The target is a DUF1874 domain-containing protein from Pseudomonadota.

Target sequence: MLYLINSPILTSYGDWQFSGPLTVAEAKSRLSNDFISAIGHQSGAAFLSALLDIEIPVNRIEINMKPGDSALVLRLKSRLPEGKVLTHDEMQQIPYELGWLVRVQ

Starting binder sequence: GKTTITQRLVKFGENEEPIIDANLIFTLEKNGKVIQYIDNVPVERGQIRALKRENPGLSEKEIFSLIMEMVLEEAERIKKELEAQQ

Folding the sequences together gives this model.
Amino acid sequence: MLYLINSPILTSYGDWQFSGPLTVAEAKSRLSNDFISAIGHQSGAAFLSALLDIEIPVNRIEINMKPGDSALVLRLKSRLPEGKVLTHDEMQQIPYELGWLVRVQ
Amino acid sequence: GKTTITQRLVKFGENEEPIIDANLIFTLEKNGKVIQYIDNVPVERGQIRALKRENPGLSEKEIFSLIMEMVLEEAERIKKELEAQQ
């Protein structure tokens, strides 16, 4: 299963691999149409949606990644304004990294 | 450059603190050549206990996420040091 998350959450005991940073192009190339959003805040979901040019819903769920599951991780380096839709120029000023998390075993 | 972190999150018993063993692989590219550097970030059991004490409202998963961010910060420092040597 592919998840979209906003922190590198280790959901259980096991072996994990986290790699990056990914470019937006690399993230898009790994993304499939069958993803589950686990981003629980509108500002983060809107940010990632605009960054990847896809629709990512807000979804406040608790996930449990199984061996072989992957996640695209949005790591924001500063706080997003609440209740505001950022312009393209404002988004480019927000420091962020994209990471790839895999539960190996 | 790219950083890959391999972590094992292990618990040895009900009353024992979990162990996080974080191995780092830095992949650097210079003049079309790929060079890998391997390192380790030790996460001490005392650090896990301190984080739990400092953050009593956080779940165990959230504590492990904080530790992952700490490992990522240390990995970034090491990567910058390696890049500066080139």
């Amino acid at each position: 299963m592919l998840y979209l998350i906003n922190s590198p959450i280790l959901t259980s005991y096991g072996d994990w691999q986290f790699s990056g940073p990914l470019t937006v192009a690399e993230a898009k190339s790994r993304l499939s149409n069958d993803f589950i959003s686990a981003i629980g805040h509108q500002s983060g979901a809107a940010f990632l949606s605009a960054l990847l040019d896809i629709e990512i819903p807000v979804n406040r769920i608790e996930i449990n990644m199984k061996p072989g599951d992957s996640a695209l991780v949005l790591r924001l380096k500063s706080r997003l304004p609440e209740g505001k839709v950022l312009t393209h120029d404002e988004m480019q000023q927000i420091p962020y990294e994209l990471g790839w998390l895999v539960r190996v075993q | 450059g790219k950083t890959t972190i391999t972590q094992r999150l292990v618990k040895f018993g009900e009353n024992e603190e979990p162990i996080i063993d974080a191995n780092l692989i830095f992949t650097l590219e210079k003049n079309g050549k790929v060079i890998q550097y391997i390192d380790n970030v030790p996460v001490e059991r005392g650090q896990i206990r301190a984080l739990k004490r400092e953050n009593p409202g956080l779940s165990e998963k959230e504590i492990f996420s904080l530790i992952m961010e700490m490992v990522l910060e240390e990995a970034e420092r090491i990567k910058k040091e390696l890049e500066a040597q080139q």

None of these binders has been made or tested; their structures and binding effects are all computed predictions.

What is the predicted effect of the binder mutation Q7→E on binding? Neutral. Q7, in the binder's first strand, forms a backbone hydrogen bond with target W16. E7 keeps no steady contact, and binder K61 also comes away from target T11. The contacts do not explain why these losses cost so little. The starting binder remains the best design so far.

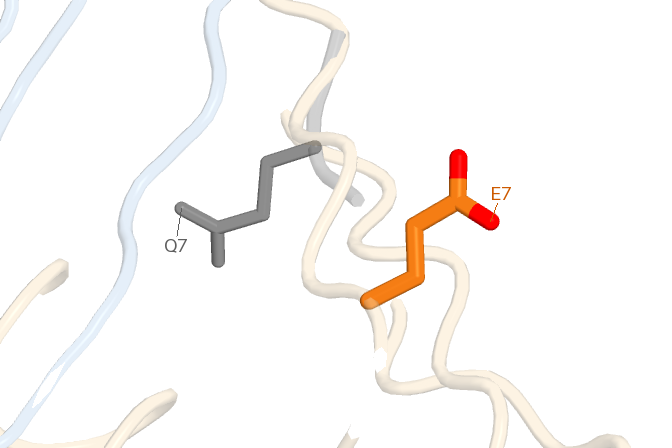
Q7→E, with the old side chain gray and the new one orange; target residues are blue in these close-ups, but none is near enough to appear here. The close-ups each come from a single predicted structure, whose polar contacts are dashed; the text follows the consensus of the predictions, so the two can differ.

Is I5→H with E69→M predicted to hurt or help binding? It hurts. In the binder's first strand, I5 pairs with the backbone of target F18, while E69, in its second helix, rests against target P8 and forms a salt bridge with R75. The mutant cannot be placed reliably on the target. Methionine cannot make that salt bridge, which may matter, but either mutation could be responsible. Both are dropped.

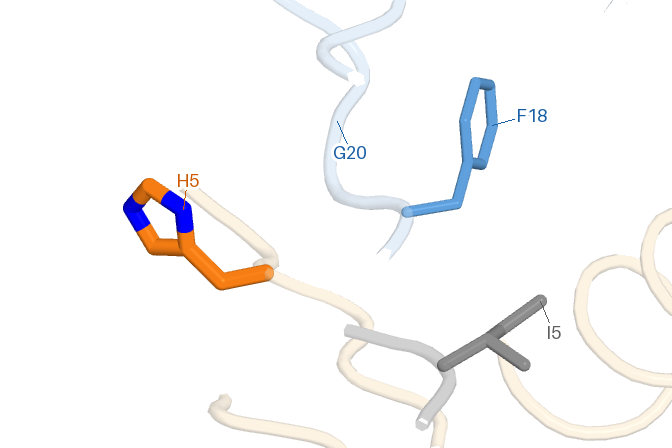
I5→H beside target F18 and G20.

Might the V10→N mutant be expected to bind more poorly? No; binding should be similar. V10, in the first strand, only grazes target Y13, and N10 has no lasting contact, although binder P18 now meets Y13. There was probably little to lose here. The mutation is not kept.

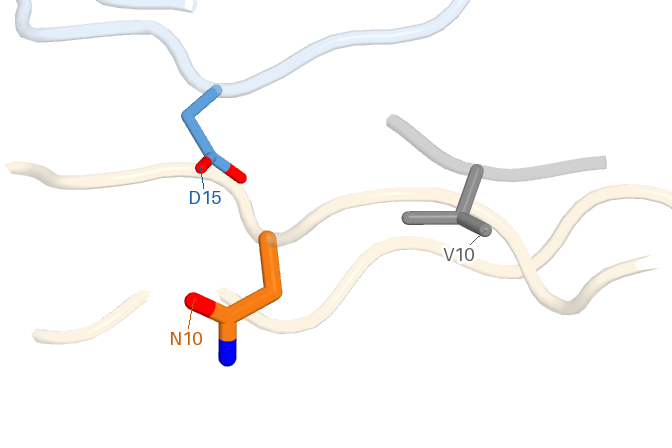
V10→N near target D15.

What is the predicted effect of I5→D with L9→A? Strongly negative. Besides I5's pairing with target F18, the first strand relies on L9, which lies against target L10 and Y13 and bonds to the backbone of G14. No trustworthy complex emerges for the mutant. Alanine offers much less hydrophobic surface, and aspartate is poorly suited to strands, so either could contribute. Neither is kept.

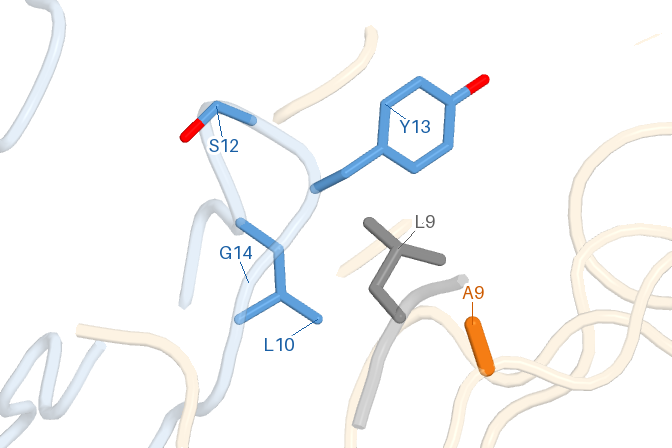
L9→A among target L10, S12, Y13 and G14.

Does T6→I with K61→R hurt or help predicted binding? It helps. Position 6, in the first strand, only brushes target W16 and Q17 with either side chain. In the second helix, K61 simply leaned on target T11, whereas R61 also hydrogen-bonds to the backbones of T11 and I63, and meets E62 in a salt bridge. Binder P18 gains contact with target Y13. Arginine's several hydrogen-bond donors seem well suited to these loops, though the mutations were not tried separately. This mutant becomes the best design so far.

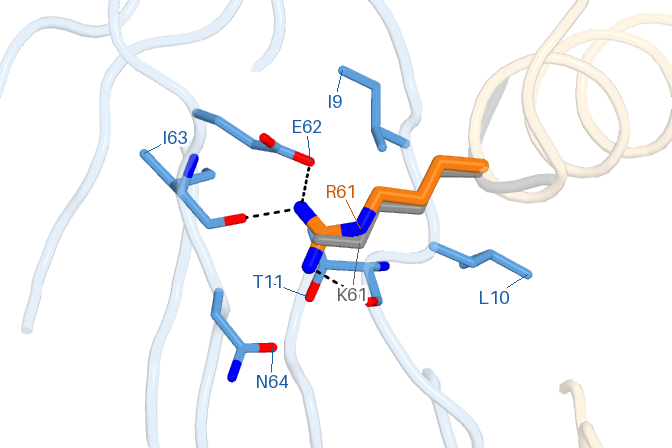
K61→R with target T11, E62, I63 and their neighbors.

Would L9→R with E69→W be expected to weaken binding? Yes, much poorer binding is expected. The mutations replace the leucine lying against target L10 and Y13 with a charged residue, and the partner of target R75 with a bulky aromatic one. The mutant finds no dependable position on the target. Either mismatch could explain this, and both mutations are discarded.

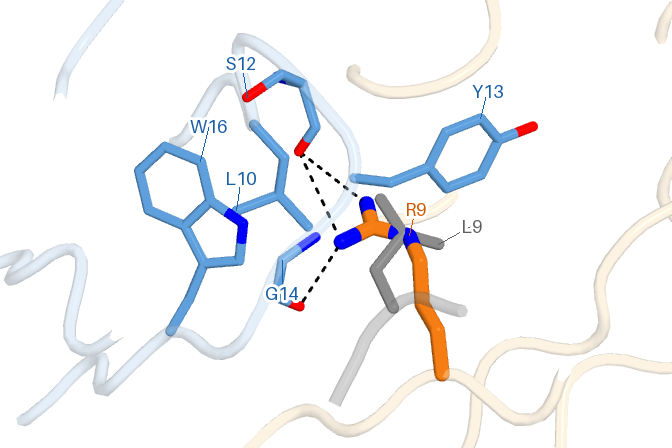
L9→R near target L10, Y13, G14 and W16.

What does Q7→I do to predicted binding? The effect is strongly positive. I7 keeps glutamine's backbone bond to target W16 and adds side-chain packing against it. Binder M68 also reaches target L10, while binder T4 leaves target Q17 and binder E76 moves away from the like-charged target E97. Isoleucine favors strands and is hydrophobic, which plausibly suits this patch better than glutamine or glutamate. This is now the best design so far.

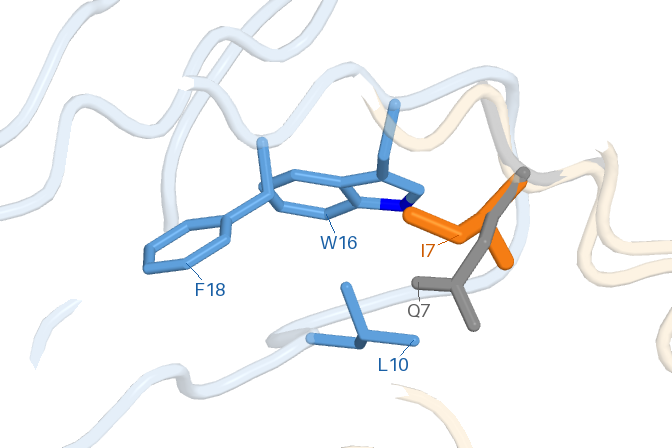
Q7→I beside target L10, W16 and F18.

Is K2→R predicted to hurt or help? Neither. At the start of the first strand, K2 forms a salt bridge with target E26 and a hydrogen bond to the backbone of P21. R2 retains the bridge, loses the hydrogen bond and sits near the positive target R30. Either basic residue appears adequate for E26, and lysine stays.

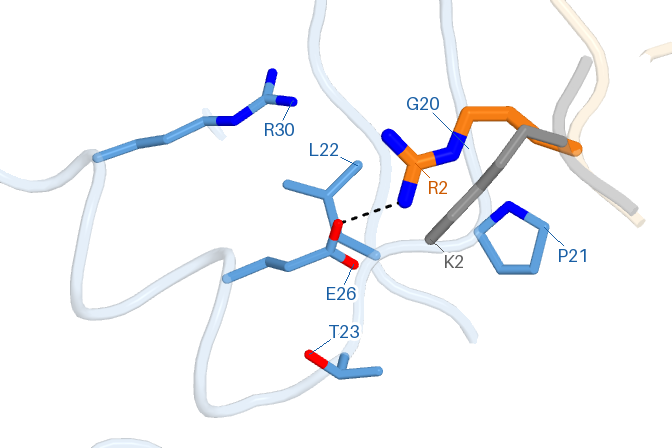
K2→R near target P21, E26 and R30.

Might I5→S be expected to bind the target more poorly? No; binding should be about the same. S5 makes the same backbone bond to target F18 as I5, suggesting that this position contributes mainly through its main chain. The earlier losses involving histidine and aspartate therefore need not reflect a requirement for isoleucine. I5 is retained.

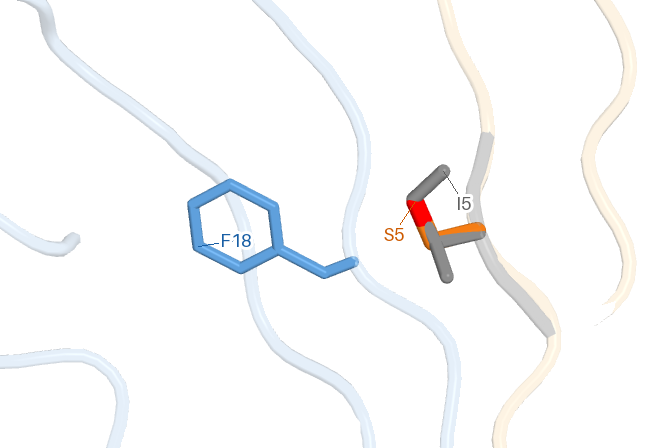
I5→S beside target F18.

What is the predicted effect of L9→I with S65→L? Positive. Binder I9 preserves leucine's contacts with target L10, Y13 and G14. In the second helix, S65 hardly reached target S7, P8 and I9, but L65 nestles against all three. Binder I7 shifts its packing from target W16 to L10, and binder E60 settles against target Y13. Fuller coverage of the largely nonpolar loop is a likely benefit, although neither mutation was tried alone. Both enter the best design so far.

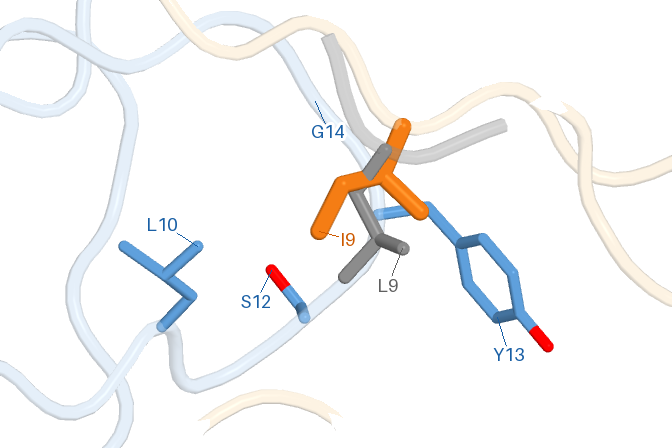
L9→I among target L10, S12, Y13 and G14.

Does V10→M hurt or help binding in the prediction? Neither. Valine's faint contact with target Y13 gives way to no consistent contact at all. As with asparagine, this strand side chain seems to lie outside the working interface, so V10 stays.

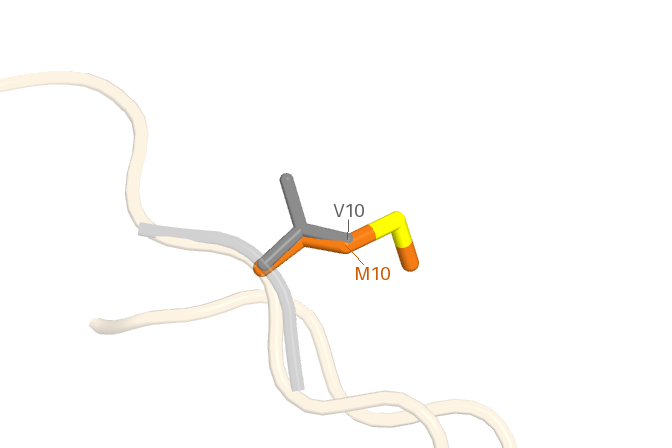
V10→M, with no target residue near enough to be drawn.

Should K2→R with L65→D be expected to bind more poorly? Yes, poorer binding is expected. This time R2 keeps its bonds to both target P21 and E26 and touches G20, though it is again near R30. D65 gives up leucine's packing on target S7, P8 and I9, only skimming I9 and L10. Binder R61 and E69 lose some packing too. Since K2→R alone was neutral earlier, the likelier cause is a short, charged side chain facing a nonpolar loop. Neither mutation is carried forward.

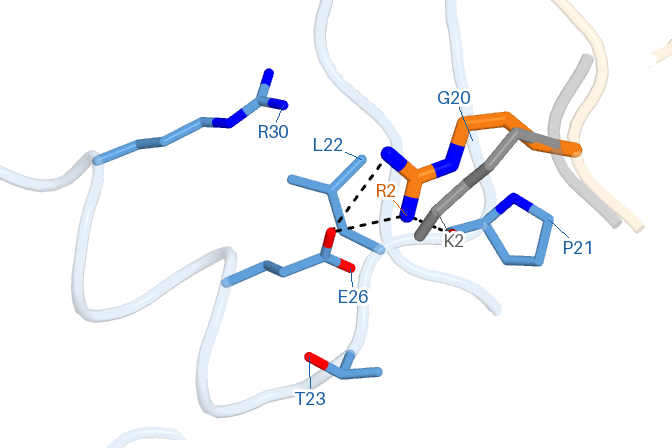
K2→R with target G20, P21, E26 and R30.

What is the predicted effect of I7→P with E60→L? Strongly negative. I7 lies against target L10 and pairs with the backbone of W16, while E60, in the second helix, touches and hydrogen-bonds to target Y13. The mutant has no reliable bound arrangement. Proline lacks the backbone NH used in strand pairing, and leucine's side chain cannot hydrogen-bond, so both are plausible causes. Both are dropped.

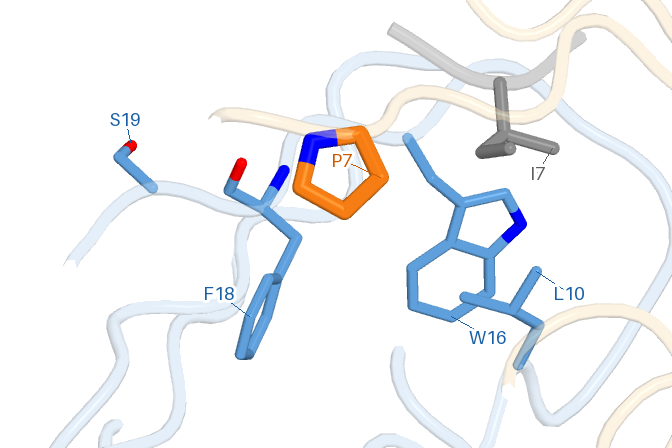
I7→P near target L10, W16, F18 and S19.

Is K11→M with L72→I predicted to hurt or help? It hurts. K11, in the loop after the first strand, rests on target Y13; M11 also reaches target L10 and bonds to the backbone of G14. In the second helix, I72 meets the same target P8, F18 and R75 as leucine. However, the binder shifts and its strand slips by two residues: binder I5 now pairs with target G20 and binder I7 with target F18, while binder K2 loses its bond to target P21. The new alignment may be less favorable, but it cannot be traced to one mutation. Neither is kept.

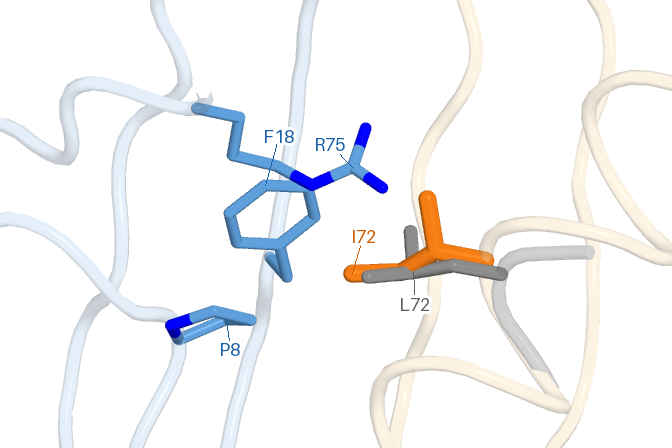
L72→I against target P8, F18 and R75.

Might T3→H with R61→F be expected to bind more poorly? Yes, weaker binding is predicted. In the first strand, H3 keeps threonine's backbone pairing with target G20 and adds further contact there. F61 lies against target T11, S12 and Y13, but gives up arginine's hydrogen bonds to T11 and I63 and its salt bridge with E62. Binder R8 also loses packing on target D15. Losing arginine's polar bonds is a reasonable explanation, though histidine's share is unknown. The best design so far is unchanged.

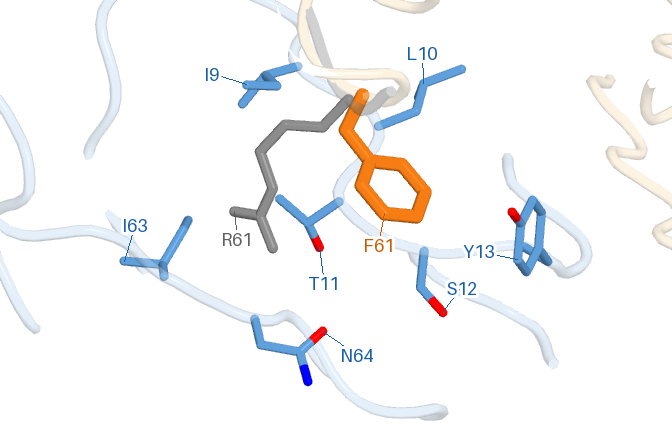
R61→F near target T11, S12, Y13 and I63.

What is the predicted effect of E60→A with L72→D? Strongly negative. In the second helix, alanine removes the side chain that bonds to target Y13, and aspartate replaces the leucine covering target P8, F18 and R75. No convincing complex is obtained. A charge beside P8 and F18 is probably costly even with R75 nearby, but the two effects cannot be separated. Both mutations are discarded.

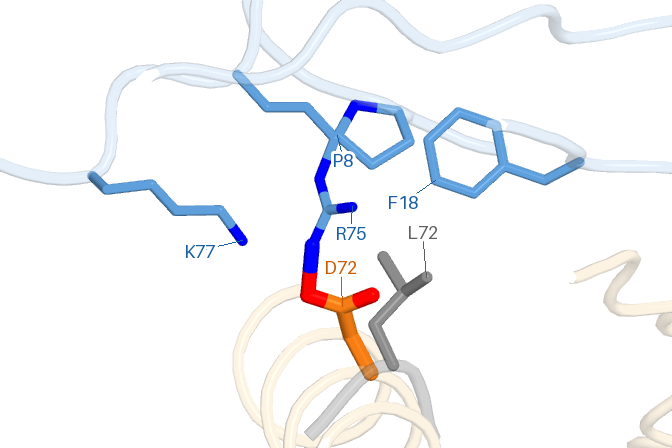
L72→D near target P8, F18, R75 and K77.

The best design overall carries T6→I, Q7→I, L9→I, K61→R and S65→L. It is predicted to bind far better than the starting binder, and its interface is modelled with confidence.

Final binder sequence: GKTTIIIRIVKFGENEEPIIDANLIFTLEKNGKVIQYIDNVPVERGQIRALKRENPGLSEREIFLLIMEMVLEEAERIKKELEAQQ

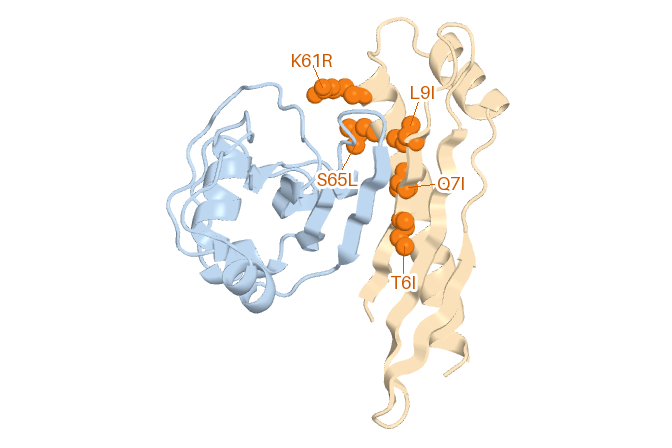
The final complex, with the target pale blue, the binder pale orange and the side chains that differ from the start shown as orange spheres.

Against this target, the predictions favor a binder strand whose positions 3, 5, 7 and 9 pair with the backbones of target G20, F18, W16 and G14. Isoleucine at 7 gives the clearest single gain, while 9 suits isoleucine or leucine against target L10 and Y13. Position 5 accepts serine, and 10 tolerates varied side chains. Alongside the strand, they favor hydrophobic helix residues at 65, 68 and 72, covering target P8, I9, L10 and F18.

Around that core, the favored polar partners are lysine or arginine at binder position 2 for target E26, arginine at 61 for target E62 and the nearby backbone, glutamate at 60 for target Y13, and glutamate at 69 for target R75. The predictions argue against proline in the pairing strand, charges at 9, 65 or 72, a very small residue at 9, removing the polar partners, and slipping the strand alignment. Those cautions all come from paired mutations, so the blame on any one residue remains an inference.